Target, an Activator of Hsp90 ATPase homologue 1/2-like C-terminal domain-containing protein from unclassified Myxococcales: MAHDSIARPPMKHETLVFERRFRSSPRAVFAAYADVEARARWSAPSDATAVVYSVSDFRVDGVDRFRCGDKTNLQFEGTVRYADIVENERIVYSEVISTTDMKLSVSLVTWEIVPDQTGSRLVVTDQIASFVGDDMIAGSRVGMNAALDNLVALLERAPVPERDVTLR

Starting minibinder, 70 residues: MLSEELKEEFKELMEEMDEFRKENPSSKDAKKIKQMKKELKEAYKEKDPDELAFLIPMFRIILFVRRRRR

A model of the two together, with the target as the first chain:
């Protein structure tokens, strides 16, 4: 019989909080999450990684399923279940990250988007329970920071060369 | 610059990867671990704390999962 011969790391719990400011409106920030194709792009922490959705159902009680990791071997799987969505204001979901063989973490994630002057302020809170000790928490912190930096870069592009699009 | 904690984590992970390769010398996992060592060494050599902070936990998780497949 196969036994779990490796000492199991203790459960680790952490609350991670991330904050970003955008010149873009709350609607634009919300839309960048709601669009699964955009989300697959900005949520990958680096060019060597990918996030690939097999199911995306962005609604209360909807489920996303994705694989992620190194582009040549997507070794991680994610399942997201949406608990609450208030358009342009809030997204709350559970997220389970696993490999084929075991669960790595379960999180409750909250996105809070508020108007801030002419733009937006985003706070993302990840209340994470890790089954693999501090490494999953460290990876989640680095990964979310990278993803949110990508989101800022995506939304801070100038879609028109000048302020006045009729200037010609 | 690299902190003393990050340098110690690097050394520990390099040792863990070496031990895994000794235990599994001809597997596909051994080839993957060899490539992971190359990436980790390069980040250390370049004194890149952000890259190390990204790679170390990811590689530790991969090693942990690979060992449990037995």

The binder meets a largely nonpolar site with its third helix. Binder Phe54, Pro57 and Ile61 lie along a target helix that includes Asp135, Met136 and Val142, while binder Phe64 reaches target Pro9, Met102 and Val132. Binder Arg60, Arg68 and Arg69 form salt bridges with target Asp135, Asp4 and Asp101, respectively.

All structures and outcomes here are model predictions, not experimental results. Each variant is compared with the reference, the best design up to that point.

## Variant 1

With the binder swaps F54Y, I61T, R67L and R68Q, predicted binding is much weaker. The model cannot place this variant reliably, so its new contacts are unknown. Binder Ile61 normally rests against target Leu104 and Met136, which a smaller, polar threonine may suit poorly. Glutamine also lacks the charge that binder Arg68 offers target Asp4.

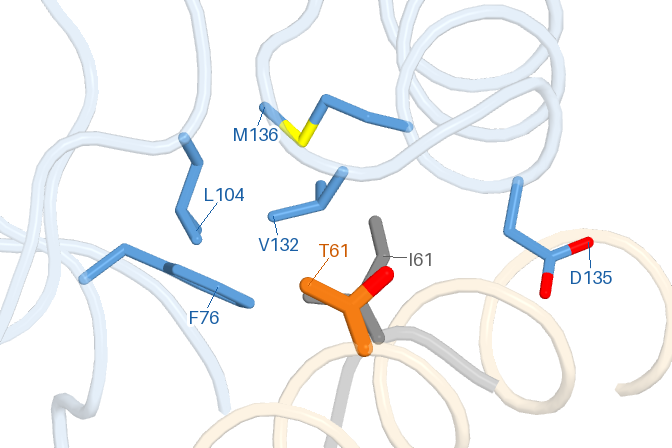
I61T near target Phe76, Leu104 and Met136, with the old side chain gray, the new one orange and target residues blue. Only one of the repeated predictions is pictured each time, with dashes for its possible hydrogen bonds; the discussion ignores those that don't recur across predictions.

## Variant 2

Combining P57L, I61L, I62K and R68T sharply decreases predicted affinity. Again no dependable pose emerges. Leucine keeps binder position 61 hydrophobic but changes its shape, while Lys62 brings a charge near target Phe76. These effects cannot be separated from those of the other swaps.

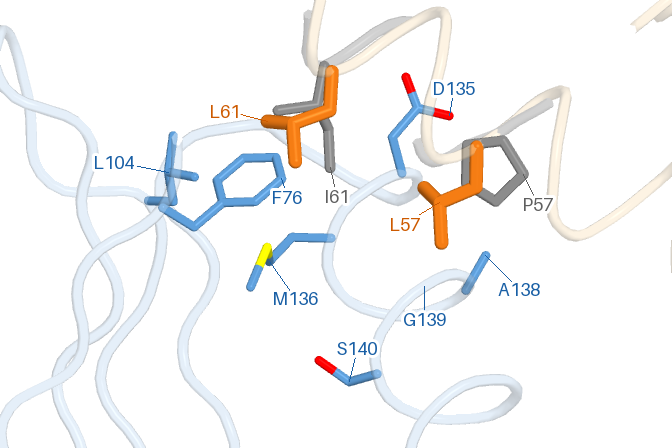
I61L and P57L, laid onto the reference pose, near target Leu104, Asp135 and Met136.

## Variant 3

The set R60S, I61V, V65Q and R69K is computed to be strongly unfavorable. The binding geometry becomes uncertain. Serine cannot reproduce the salt bridge from binder Arg60 to target Asp135, and valine offers less surface to target Leu104 and Met136, so both charge pairing and packing may suffer.

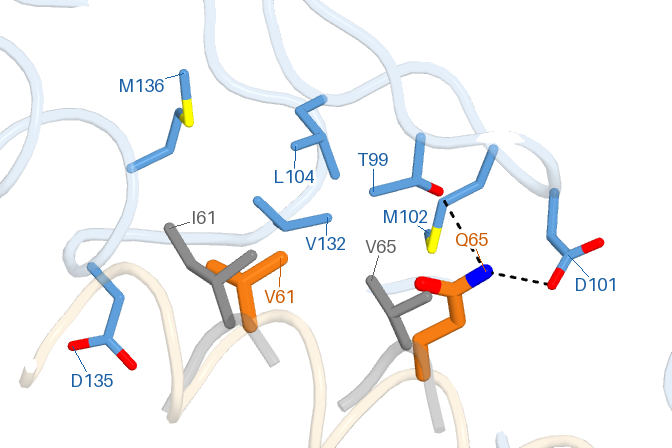
V65Q and I61V near target Thr99, Met102 and Leu104.

## Variant 4

Predicted binding is greatly reduced by R60K, I61R, F64M and R67N. No convincing complex forms in the model. Burying a charge is costly, which makes arginine a plausible liability in the nonpolar surroundings of binder position 61. Methionine also removes the ring that lies against target Pro9.

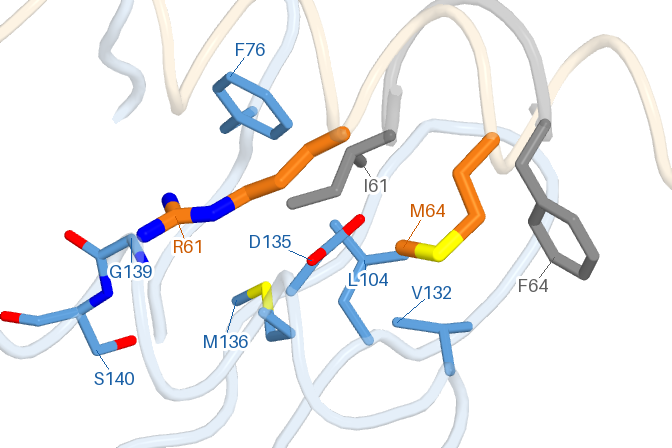
I61R and F64M near target Leu104, Val132 and Met136.

## Variant 5

For I62M, V65L, R67Q and R69D, predicted affinity decreases. The pose is unresolved. Binder positions 62, 65 and 67 only graze the target in the reference, whereas Arg69 pairs with target Asp101. Replacing that attraction with a like charge is one possible cause.

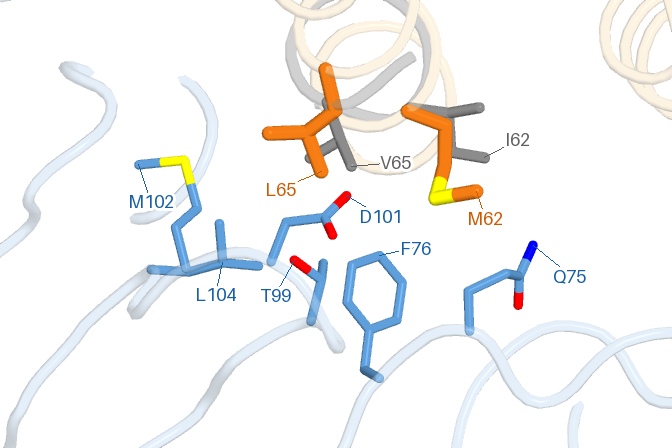
V65L and I62M near target Gln75, Phe76 and Leu104.

## Variant 6

K32L, A53P, F54K and P57M together give weaker predicted binding. Without a trustworthy pose, only the old contacts offer clues. Lysine replaces the binder ring that covers target Pro45 and Val142, and a proline at binder position 53 may disturb the helix.

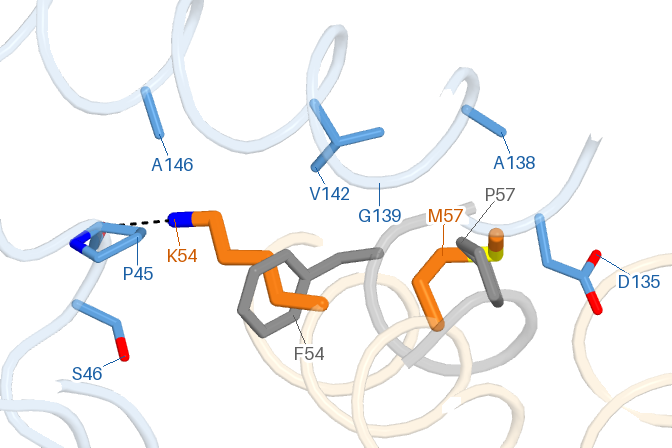
F54K and P57M near target Pro45, Gly139 and Val142.

## Variant 7

The single swap Q35I leaves predicted binding essentially unchanged. Neither side chain at this position in the binder's second helix touches the target consistently. Binder Ile62 gains packing against target Gln75, to no evident benefit, and the starting design remains the reference.

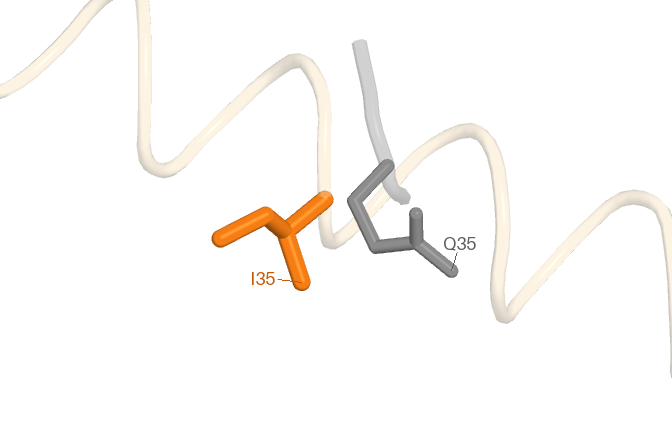
Q35I, with no target residue close enough to be drawn.

## Variant 8

With K32A, F54E, R60K and I61L, predicted affinity decreases steeply. The model finds no settled placement. Glutamate puts a charge where binder Phe54 meets nonpolar target side chains. Lys60 and Leu61 look conservative, but nothing here shows whether they are tolerated.

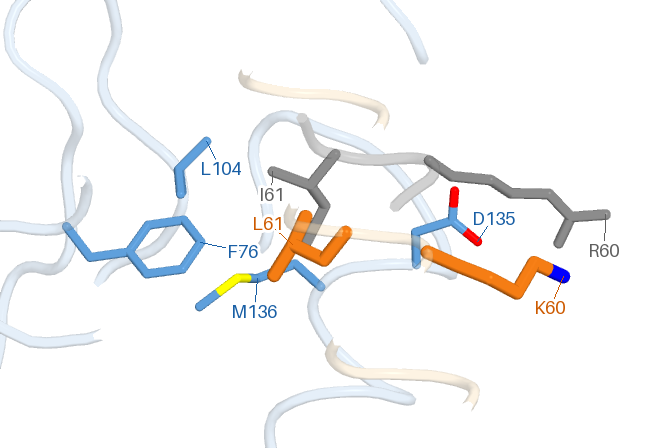
I61L and R60K near target Leu104, Asp135 and Met136.

## Variant 9

P57H alone makes predicted binding much stronger. Binder His57 keeps proline's packing against target Ala138 and Gly139 and adds a hydrogen bond to target Asp135. Removing a mid-helix proline may also steady the backbone.

Elsewhere, binder Glu39 now packs against target Asp70 and hydrogen-bonds to target Thr72, and binder Glu51 meets target Ser46, although binder Phe64 loses target Met102. The benefit may therefore include a reseating of the binder. This variant becomes the reference.

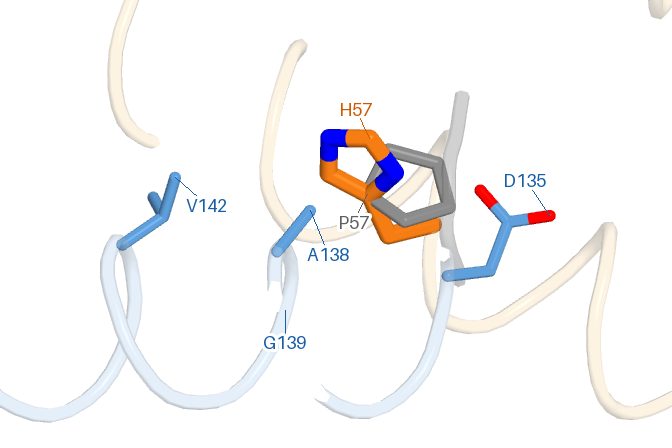
P57H near target Asp135, Ala138 and Gly139.

## Variant 10

F64Y is computed to be roughly neutral. The binder's ring still rests on target Val132 but loses target Pro9, and the added hydroxyl finds no evident partner. The swap is not kept.

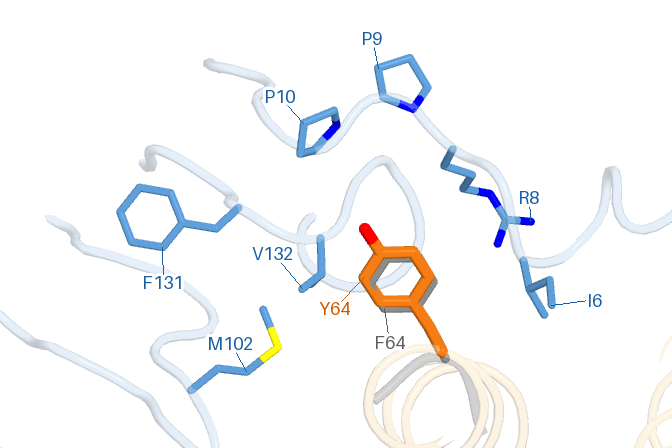
F64Y near target Pro9, Met102 and Val132.

## Variant 11

Predicted binding is far weaker with F54V, H57F, F64W and R68K. Binder Phe57 packs against the target helix but cannot hydrogen-bond to its Asp135. The smaller Val54 touches target Pro45 and Val142 but gives up Thr49, Gly139 and Gly143, and Lys68 leaves target Ile6. These losses plausibly outweigh the contact Trp64 gains with target Met102.

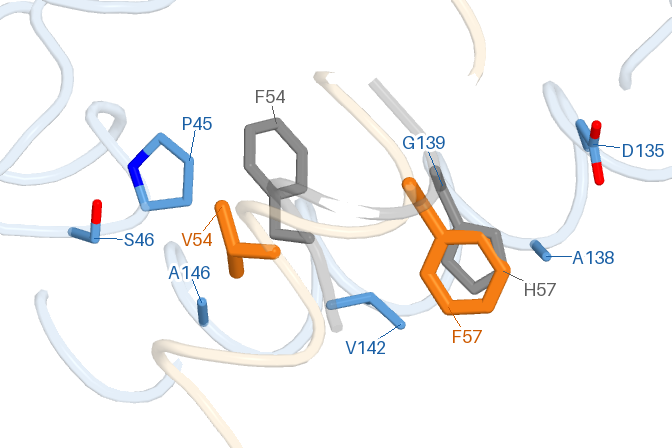
F54V and H57F near target Pro45, Asp135 and Val142.

## Variant 12

Under F54Y, predicted affinity stays about the same. Binder Tyr54 retains target Pro45, Thr49 and Gly143, losing Gly139. Either ring appears to fit here, which suggests that this swap is not the main problem in variant 1. The reference stands.

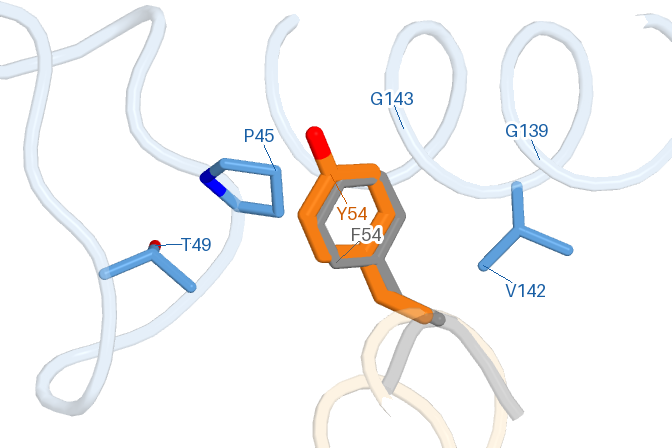
F54Y near target Pro45, Thr49 and Gly143.

## Variant 13

E51L reduces predicted binding. Binder Glu51 packs against target Ser46, whereas leucine only brushes Ser46 and Ala48. Binder Phe54 also loses target Gly139. A branched hydrophobic side chain seems a poorer match for this fairly polar loop.

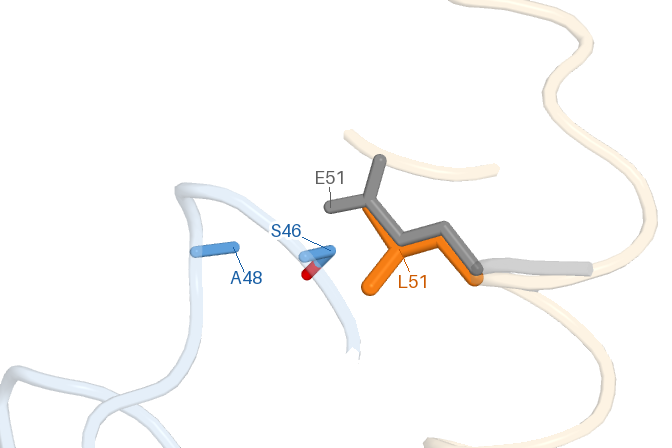
E51L near target Ser46 and Ala48.

## Variant 14

The combination E39R, E51W, R60E and R69N is computed to be highly unfavorable. Binder Arg39 gains a salt bridge with target Asp70 but loses the hydrogen bond to target Thr72, and Trp51 reaches target Thr49. Meanwhile, Glu60 confronts target Asp135 with a like charge, and Asn69 gives up the salt bridge to target Asp101. Binder Phe54 and Met58 also lose packing. The new charge pair apparently cannot offset these changes.

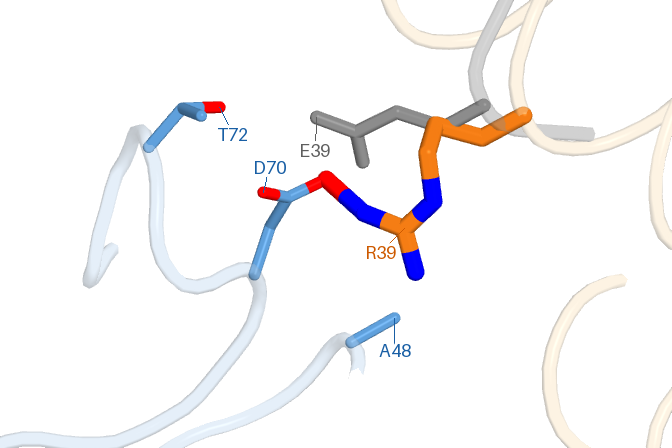
E39R near target Asp70 and Thr72.

## Variant 15

With L2I, E9D, D50M and F64Y, predicted affinity increases. Binder Asp50 sits near the like-charged target Asp149; methionine removes that repulsion and packs onto target Val142 and Ala146. This is the likeliest explanation, though D50M is never tested alone. Binder positions 2 and 9 stay off the interface, and F64Y, which again keeps target Val132 and loses Pro9, is neutral by itself. All four swaps enter the reference.

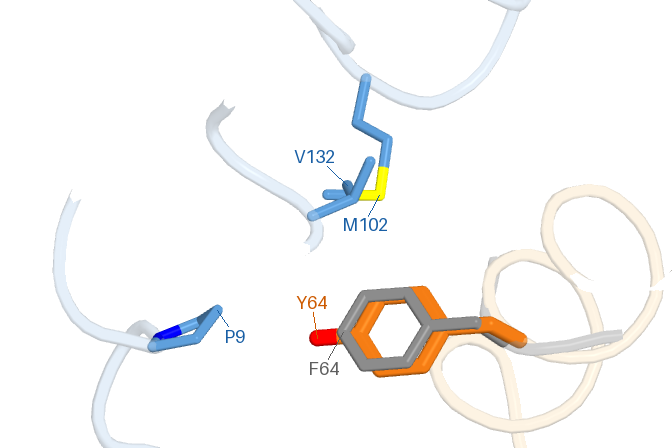
F64Y near target Pro9, Met102 and Val132.

## Variant 16

Predicted binding is improved by A53E, F54Y, R66N and R67K. The contacts do not readily explain why. Binder Glu53 touches target Val142 as alanine does, Tyr54 keeps the same partners, and Lys67 has no lasting contact. Asn66 even loses a hydrogen bond to target Gln75, while binder Ile61 gains packing on target Val132. The whole set is carried forward.

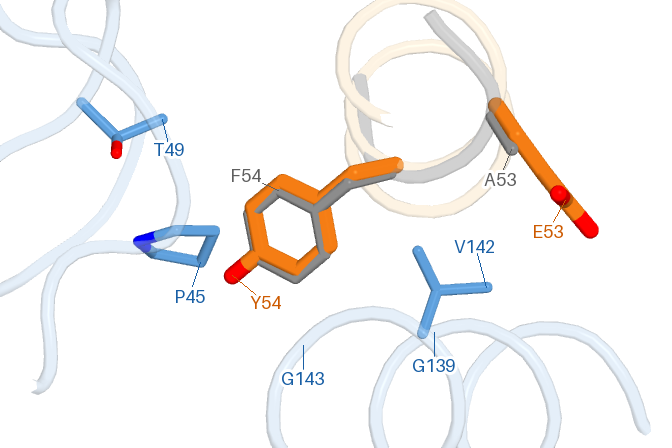
F54Y and A53E near target Pro45, Thr49 and Val142.

## Variant 17

K32V, I62Q, R68Y and R69E weaken predicted binding. Binder Tyr68 gains a hydrogen bond to target Arg8 and packs on Arg8 and Met102, while binder Val65 shifts from target Met102 to Thr99. However, Gln62 loosens the packing on target Gln75 and Phe76, and Glu69 turns the salt bridge with target Asp101 into a repulsion. Those costs probably dominate, echoing variant 5, which also alters position 62 and makes position 69 acidic.

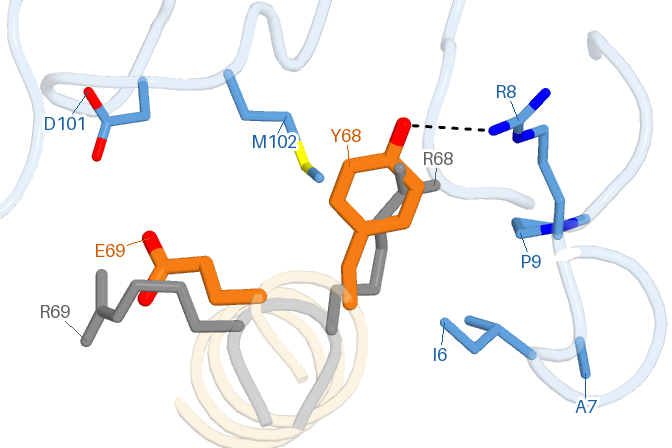
R68Y and R69E near target Arg8, Asp101 and Met102.

## What the predictions favor

The best design is variant 16, which carries L2I, E9D, D50M, A53E, F54Y, P57H, F64Y, R66N and R67K. Its predicted binding is much stronger than that of the starting design, and its interface is modelled with confidence.

Final sequence: MISEELKEDFKELMEEMDEFRKENPSSKDAKKIKQMKKELKEAYKEKDPMELEYLIHMFRIILYVNKRRR

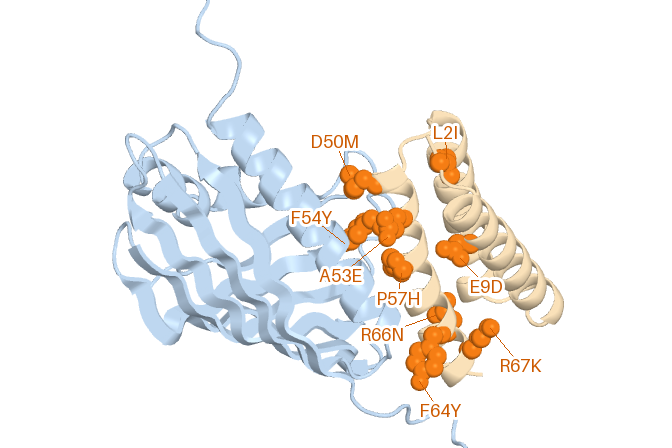
The final complex, with the target pale blue, the binder pale orange and side chains that differ from the start as orange spheres.

The predictions favor a binder helix that combines nonpolar packing with well-placed polar partners. The clearest preference is histidine at binder position 57, hydrogen-bonded to target Asp135. Binder positions 54 and 64 accept phenylalanine or tyrosine, facing target Pro45 and Val132, respectively, and position 51 prefers glutamate to leucine beside target Ser46.

Evidence from combined swaps is less certain. It favors binder Met50 against target Val142 and Ala146, Ile61 against target Leu104 and Met136, and Ile62 against target Phe76. It also favors keeping binder Arg60 and Arg69 opposite target Asp135 and Asp101.

The changes to avoid, on these predictions, are acidic residues at binder positions 60 and 69, small or charged ones at 54, and polar ones at 61 and 62. An added contact is a poor guide when the same variant gives up established packing or charge pairs.